Designing a minibinder for a PaaI family thioesterase from Weissella ceti

The surface this binder covers is a stretch of β-sheet and its neighboring loops on a PaaI family thioesterase from Weissella ceti. Acidic and basic side chains sit there alongside small polar groups and hydrophobic ones. The binder, an 89-residue miniprotein, faces it with four strands of its own and a connecting loop.

Target sequence: MTVSKFFHLNAEILTAELVTVTLPITAQTKQPYGVVHGGINALIAEEAASLGANEALKAADRTDVVAVGVDIQTHHLAAVSQGVLEGRATPIHIGGRIQTWKVSIREMITDTPTAFSTVTLTTMPLPK

Starting binder sequence: SVEEEAERRAEEIVEIVEEFEDYIASFNAYQLGDNTWAFLIRFSPDAEEFAEELRELIEELAEENVRIVVRLYPEGIRIVVQIRVEEEQ

Co-folded model of the target and the binder:
């Protein structure tokens, strides 16, 4: 069971220029007092940015490496307690070794912004 | 049961969306709980038929006693539909 499967993360748009990832809010995503754990925003941001960074590597014919997160900063906005979260990731900078992506996260049913993140990624050789 | 009723209503939403399949770029269904389903629809009609097809889809969905949110993005229209079955009072 991967994190993506456990939380039902789903990529709808997956390109080097735009990634959208959805995550349904369930009891497993919440604090005991009923709002979504802020770390879920960061999880969505990391997933969406990593997917986008890997798409950029593929577009550059860099299939011997994967993108790995170096830094993530997440600014939490509104708290939500139900619905579906979506992260929308776009590149800020795609370099040879370093990529920086921004991710806007919102609750889709109410159109409520829940977070904004920046993610810095580097490359790592694929394990054999 | 509440779960069976929610699933039955979810199937009705699927049938409605399938009527518009030529304009559906993506369609995802999420069971958020025993009594709750949400649907995320990327709707991409032709420019000349945009308003009519959107109106028809929304009217059919609205007949199902659901919550509907429509958002416009550069890449298309996002429609969110939510079913929540209330327990007997």
């Amino acid at each position: 069971m991967t994190v993506s499967k456990f939380f039902h993360l789903n990529a709808e748009i997956l390109t080097a220029e735009l990634v959208t990832v959805t995550l349904p809010i369930t009891a497993q995503t919440k604090q005991p007092y009923g709002v979504v754990h802020g770390g879920i925003n960061a999880l969505i941001a990391e997933e969406a940015a990593s997917l986008g960074a890997n798409e950029a590597l593929k577009a550059a014919d860099r299939t011997d490496v994967v993108a790995v997160g170096v830094d993530i900063q997440t600014h939490h906005l509104a708290a939500v307690s139900q619905g579906v979260l979506e992260g929308r990731a776009t590149p800020i900078h795609i370099g040879g070794r370093i990529q920086t992506w921004k991710v806007s996260i919102r609750e889709m049913i109410t159109d409520t912004p829940t977070a904004f993140s920046t993610v810095t990624l580097t490359t790592m050789p694929l394990p054999k | 049961s509440v779960e069976e009723e929610a699933e039955r209503r979810a199937e009705e939403i699927v049938e409605i969306v399938e009527e518009f399949e030529d304009y559906i770029a993506s369609f995802n269904a999420y069971q958020l709980g025993d009594n709750t389903w949400a649907f995320l629809i990327r709707f991409s009609p032709d420019a000349e038929e945009f308003a009519e097809e959107l109106r028809e889809l929304i009217e059919e969905l609205a007949e199902e006693n659901v919550r509907i949110v429509v958002r416009l993005y550069p890449e298309g229209i996002r429609i969110v539909v939510q079913i929540r079955v209330e327990e007997e009072q």

All structures and binding outcomes here are computed, and none was measured in the lab. Each mutant is made from the working design, meaning the best one so far, and is compared with it. Mutations are always in the binder, and residues of the thioesterase are marked "target".

1. Does R42Q make this a better predicted binder? Result: No, it is about the same. R42, on the binder's second strand, rests against target I13, while the shorter, neutral glutamine only grazes it. That contact appears to contribute little, and the starting sequence remains the working design.

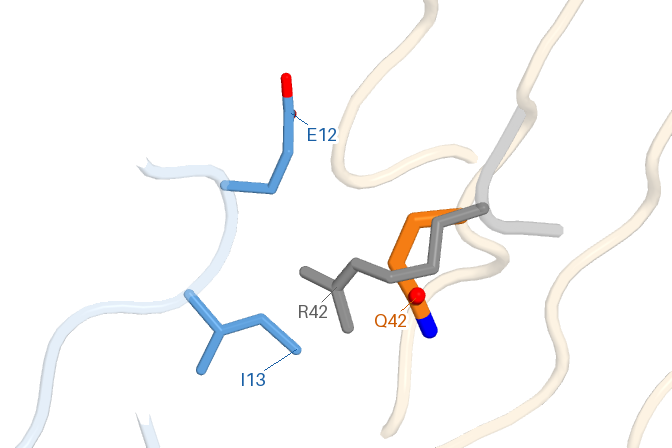
R42Q beside target E12 and I13, with the old side chain in gray, the new one in orange and target residues in blue. Here and below, any dashes link polar atoms that lie close in one sampled model; the text goes by what most predictions agree on, which may be fewer bonds.

2. Is R42Y/P74E/R78S predicted to be a better, worse or equivalent binder? Result: Roughly equivalent. Y42 lies against target E12, I13 and T20 and hydrogen-bonds to target T20 and E86. On the fourth strand, S78 trades the arginine's salt bridges with target E12 and E86 for a hydrogen bond to target R106. E74, in the loop, finds no lasting partner, and its neighbor E75 leaves target I13. Gains and losses may cancel, and none of these mutations is kept.

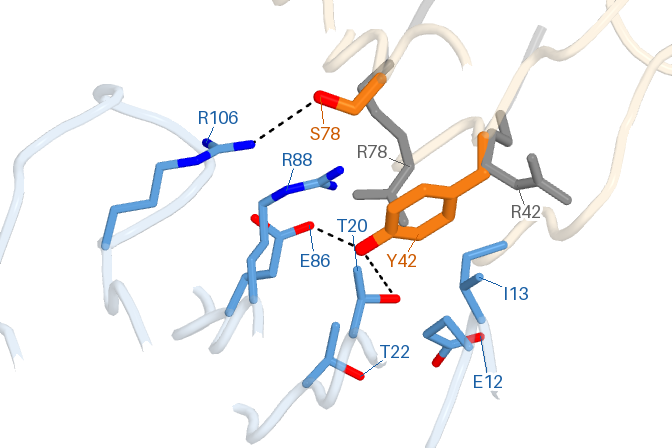
R42Y and R78S with target E12, I13, T20, T22, E86, R88 and R106.

3. Does R78N leave predicted affinity intact? Result: Yes, it is essentially intact. Asparagine gives up the salt bridges to target E12 and E86 and merely brushes target E86 and M108. Those charge pairs look dispensable here, perhaps because exposed ion pairs gain little over contact with water. With nothing gained, R78 stays.

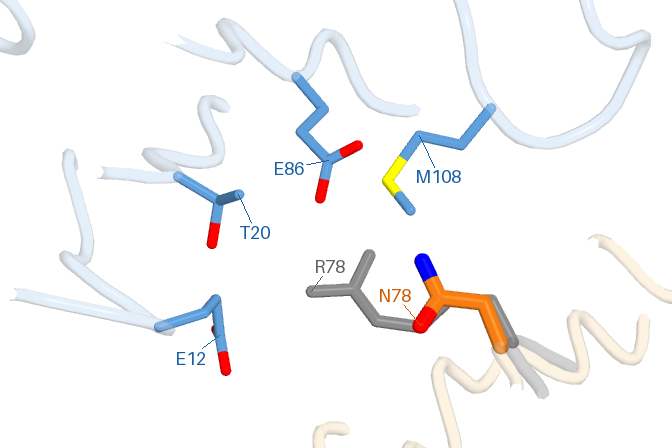
R78N with target E12, T20, E86 and M108.

4. Does R71N damage modelled binding to the target? Result: It doesn't; binding is stable. R71, on the third strand, leans on target D111 and forms a salt bridge with it, whereas asparagine hardly reaches it. This ion pair also seems optional, and the working design is unchanged.

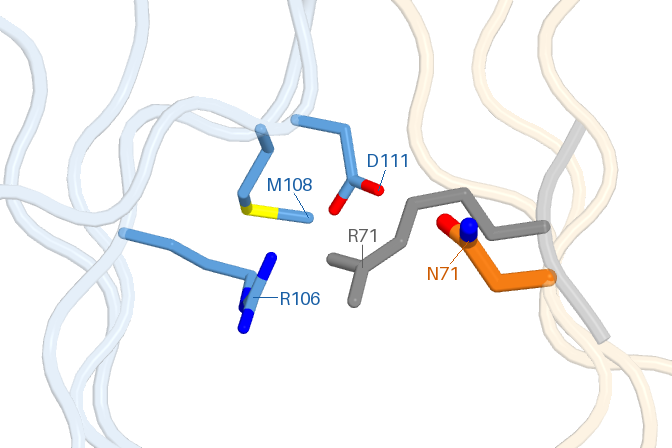
R71N near target R106, M108 and D111.

5. How does R71D alter the predicted interaction? Result: The interaction is diminished. The salt bridge to target D111 is no longer possible, and the binder cannot be placed reliably. Since the similarly sized asparagine was tolerated, the likely problem is a negative charge facing the target's aspartate. R71 stays.

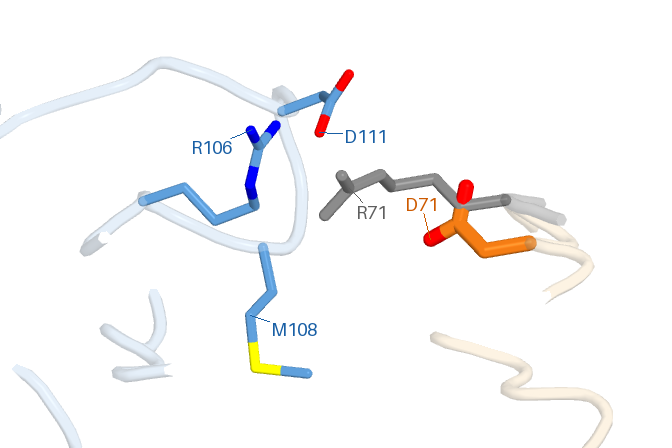
R71D near target R106, M108 and D111.

6. How does Y30K/V69L/V80R stack up against the working design on predicted binding? Result: Behind it. Before the change, Y30 on the first strand hydrogen-bonds to target T22 and covers target P24, V69 touches target I109, and V80 sits against target M108 and I109. The mutant has no dependable docked structure. Putting charges on these largely nonpolar spots is a plausible cause, though the three mutations cannot be separated. All are dropped.

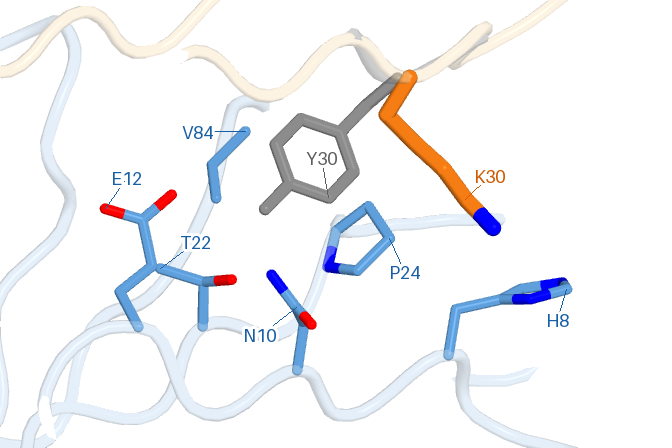
Y30K, with the mutant laid onto the earlier design's pose, near target H8, N10, E12, T22, P24 and V84.

7. Does S26H improve predicted binding? Result: No, it makes no real difference. On the first strand, histidine settles against target E12, which serine only skims. Elsewhere A38 gains contact with target I109, while Y30 slips off target P24. The changes seem to amount to an even trade, so S26 stays.

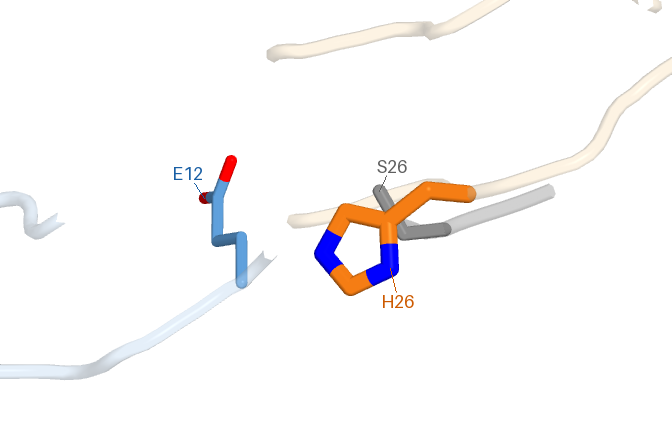
S26H beside target E12.

8. Is L32Y/A38R/R42N expected to bind better, worse or equally well? Result: Worse. L32, on the first strand, normally nestles against target P24, G83 and V84, with the small A38 just reaching target V84 and I109 and R42 lying on target I13. The mutant's position on the target is uncertain. Since glutamine was tolerated at 42, crowding of the hydrophobic patch by tyrosine or arginine is the more natural suspicion, but it is unproven. The mutant is set aside.

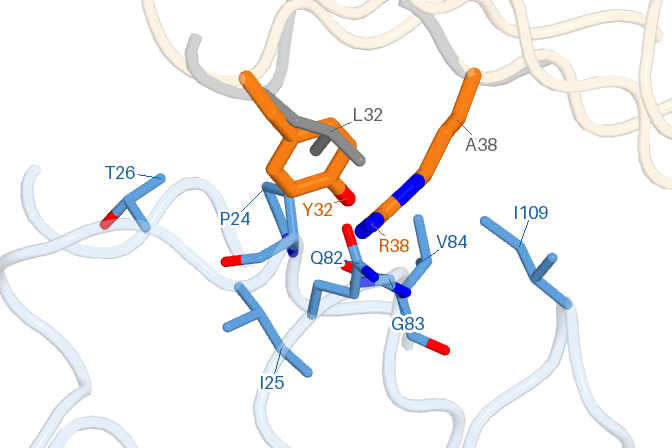
L32Y and A38R, with the mutant laid onto the earlier design's pose, near target P24, G83, V84, I109 and neighboring residues.

9. Does R67N preserve the binder's predicted affinity? Result: It does more than that; affinity increases. R67, on the third strand, only grazes target I109, and asparagine makes no persistent target contact. Elsewhere S26 closes onto target E12 and A38 onto target I109, while R71 lies less snugly against target D111. The contacts offer no clear explanation for the gain. R67N joins the working design.

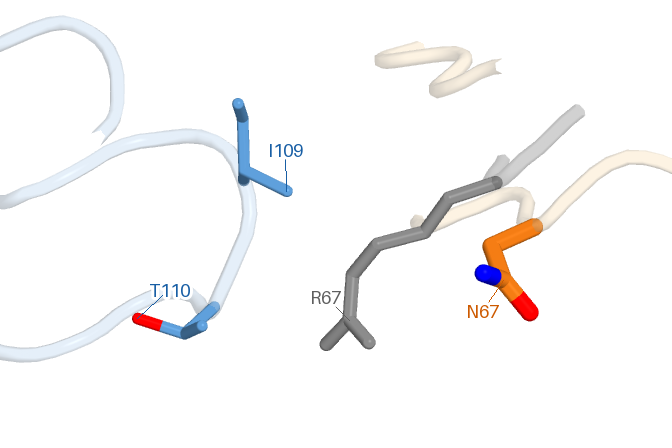
R67N near target I109 and T110.

10. Does E75D harm predicted binding? Result: It does; binding suffers. In the working design, loop residue E75 lies along target I13 and L18 and forms a salt bridge with target R88. Aspartate, one methylene shorter, keeps the bridge and the contact with target I13 but loses target L18. Farther away, L32 loses target V84 and R42 its salt bridge to target E86, although R71 gains backbone hydrogen bonds. Reach seems to matter here even with the charge preserved, and E75 stays.

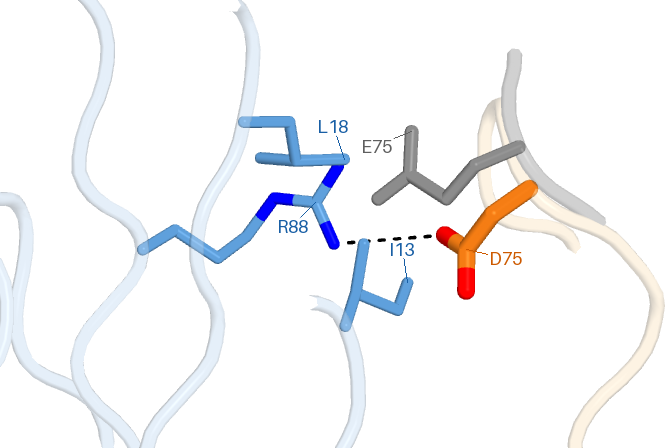
E75D with target I13, L18 and R88.

11. What does Y30W/R42E/Q82K do to the modelled interaction? Result: It is greatly diminished. In the working design, Y30 hydrogen-bonds to target T22 and covers target P24 and V84, R42 pairs with target E12 and E86, and the binder's Q82 rests on target I109. No trustworthy binding arrangement emerges for the mutant. Tryptophan lacks the tyrosine hydroxyl, E42 would face acidic residues, and K82 brings charge to a hydrophobic neighbor. Any of these could contribute, and none is kept.

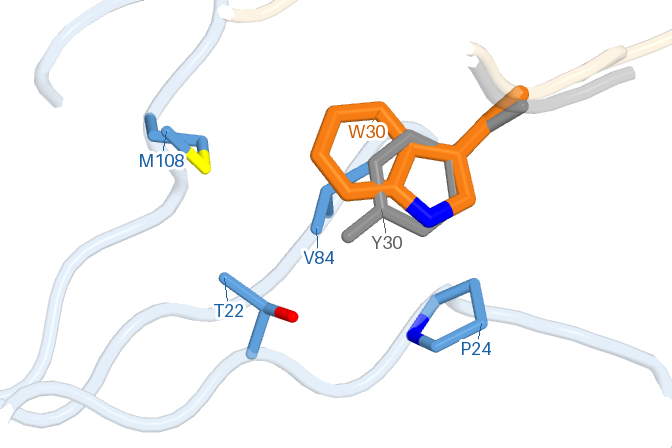
Y30W with target T22, P24, V84 and M108.

12. Where does A38V/R71K/E75D stand against the working design on predicted binding? Result: Behind it. V38 adds target V84 to alanine's contact with target I109, but L32 and L40 both lose their hold on that valine. K71 preserves the salt bridge to target D111. D75 still pairs with target R88, this time keeping target L18 and losing target I13. E75D was unfavorable alone and could account for the drop, leaving the other two mutations unresolved. The working design stands.

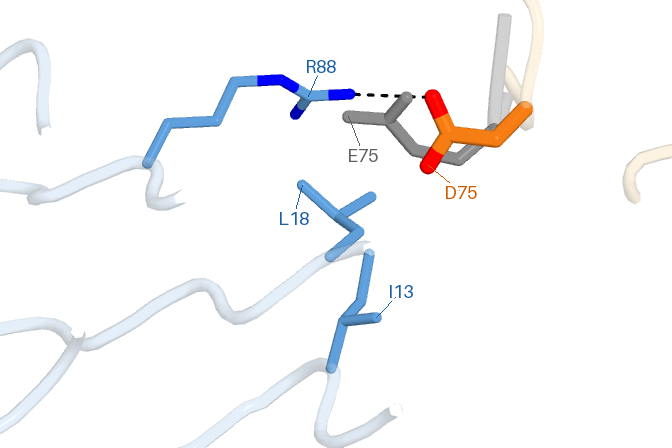
E75D with target I13, L18 and R88.

13. Does N28R make the design a better predicted binder? Result: Yes, it does. On the first strand, asparagine's hydrogen bond to target N10 gives way to an arginine lying against that residue. Nearby, Y30 gains its own hydrogen bond to target N10, and both Y30 and L40 press against target T22. The closer fit around the tyrosine may outweigh lost contacts, including A38 with target I109 and L40 with target V84. N28R is carried forward.

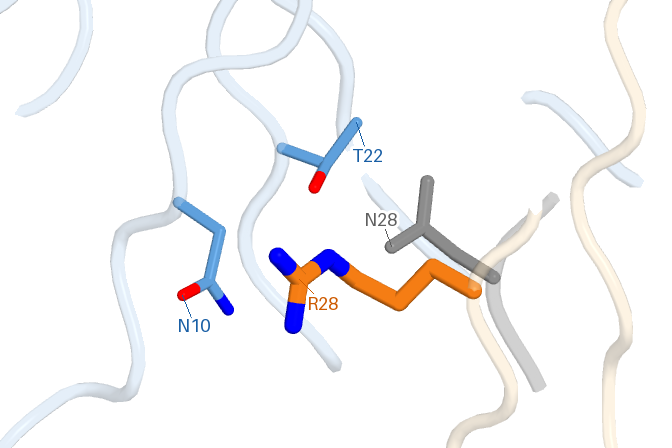
N28R with target N10 and T22.

14. Is N67R/Y73E/V81A a better, worse or equivalent binder in the predictions? Result: A much better binder. In the loop, Y73's contact with target R88 is replaced by a salt bridge from E73 to target R106, despite the nearby negative charge of target E86. The restored R67 now lies against target I109, and position 81 has no lasting target contact before or after. Y30 gains hydrogen bonds to the backbone of target H8 and T22, and R71 to that of target M108. The new ion pair is an appealing explanation, but no mutation is tested alone here. All three enter the working design, undoing R67N.

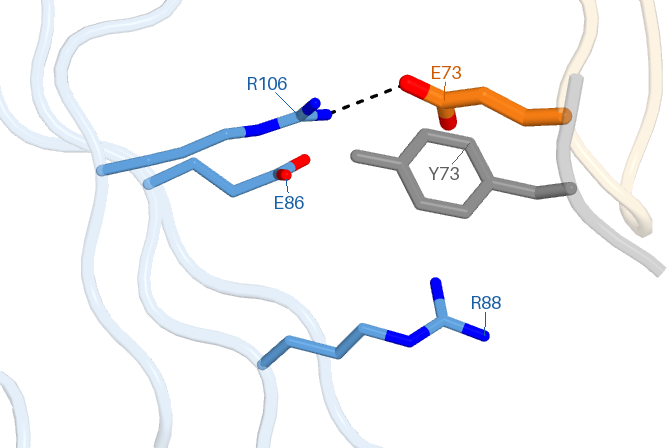
Y73E with target E86, R88 and R106.

15. Does V80I leave the expected affinity intact? Result: Yes, it is about level. Valine and isoleucine both sit against target M108 from the fourth strand, while R67 loses contact with target I109 in the mutant. There seems to be room for the extra carbon but no reward for it, so V80 stays.

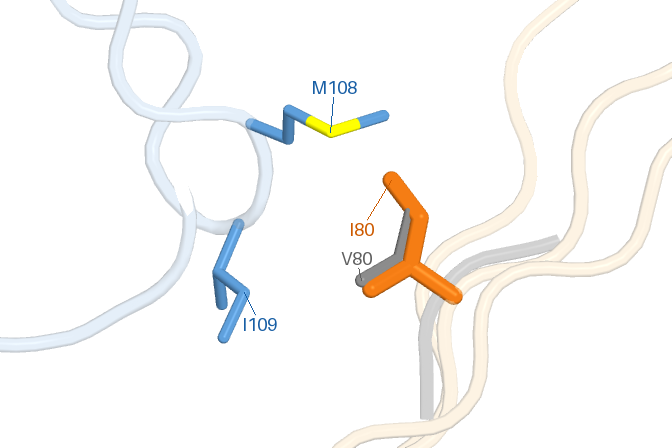
V80I near target M108 and I109.

16. Does Y30M damage binding in the prediction? Result: It does; binding weakens. Y30 now hydrogen-bonds to target N10 and T22, including the latter's backbone, and to the backbone of target H8, while its ring covers target T22, P24 and V84. Methionine keeps the nonpolar contacts with target P24 and V84 but loses the hydrogen bonds. This suggests that hydrophobic bulk alone is not enough here. Y30 is retained.

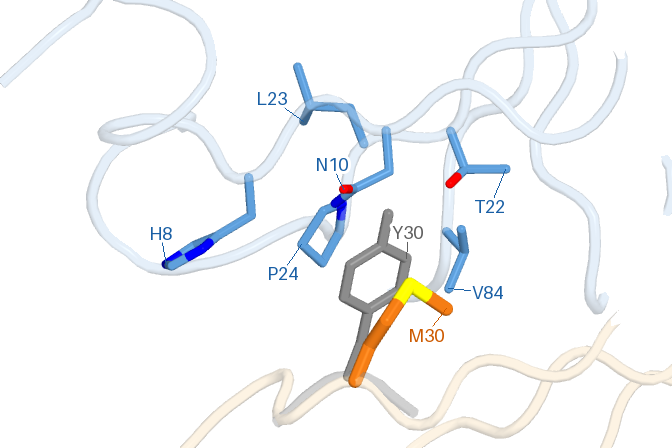
Y30M with target H8, N10, T22, L23, P24 and V84.

17. How does Y30N/L32F/R84L change the predicted interaction? Result: It is sharply diminished. N30 loses the tyrosine's hydrogen bonds and scarcely reaches target P24. F32 keeps leucine's contacts with target P24 and G83 and adds target V84, while L84 gives up the arginine's faint contact with target Q82. The binder's own Q82 also loses its hydrogen bond to that residue. Given the methionine result, losing Y30 is probably part of the cause, though the other mutations may add to it. None is adopted.

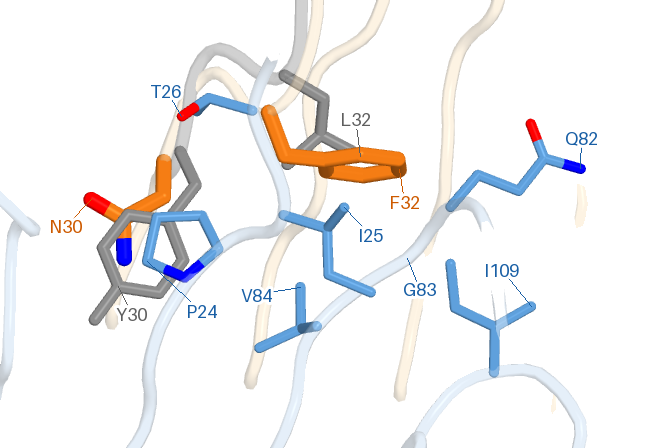
L32F and Y30N with target P24, G83, V84, I109 and neighboring residues.

18. How does E73D compare with the working design on modelled binding? Result: Far behind it. The shorter aspartate loses the salt bridge to target R106 and only brushes target R88. Across the interface, Y30 loses its hydrogen bonds to the backbone of target H8 and T22, and a new salt bridge from R28 to target E12 evidently does not compensate. Glutamate's length may help seat the whole binder. E73 stays.

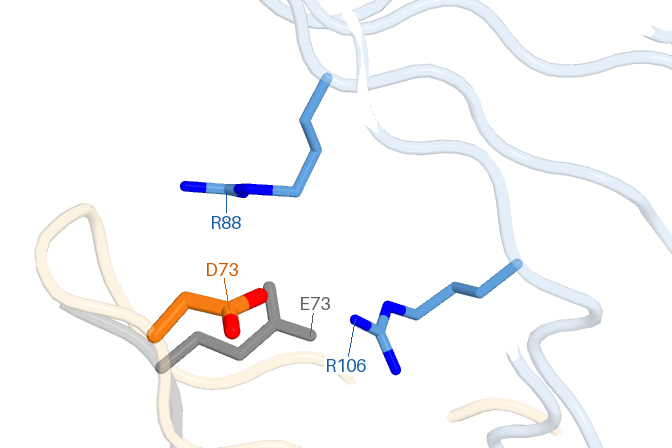
E73D near target R88 and R106.

The best design overall is mutant 14, which is predicted to bind far better than the start and has a confidently modelled interface. With position 67 back to arginine, its net mutations are N28R/Y73E/V81A.

Final binder sequence: SVEEEAERRAEEIVEIVEEFEDYIASFRAYQLGDNTWAFLIRFSPDAEEFAEELRELIEELAEENVRIVVRLEPEGIRIVAQIRVEEEQ

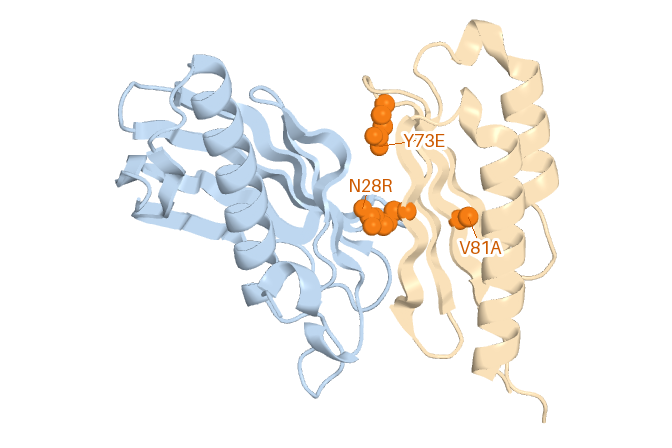
The whole final complex, with the target in pale blue, the binder in pale orange and side chains that differ from the start as orange spheres.

What does this target want from a binder? The predictions favor tyrosine at 30, with its ring over target T22, P24 and V84 and its hydrogen bonds reaching target H8, N10 and T22. Beside it, they prefer arginine to asparagine at 28, against target N10. In the loop they favor glutamates at 73 and 75, long enough to pair with target R106 and R88 respectively, with E75 also spanning target I13 and L18. Between these regions, L32, L40 and V80 supply nonpolar contact with target P24, V84 and M108, and isoleucine serves equally well at 80.

The arginines at 42, 71 and 78 look less essential, since each could be replaced by a neutral amide in the starting design at little predicted cost. The changes to avoid, by these predictions, are an acid at 71 facing target D111, shortening either glutamate at 73 or 75, and giving up the tyrosine at 30. Charged side chains at 38 and 80, over the hydrophobic patch, also look risky, though that evidence comes only from combined mutations.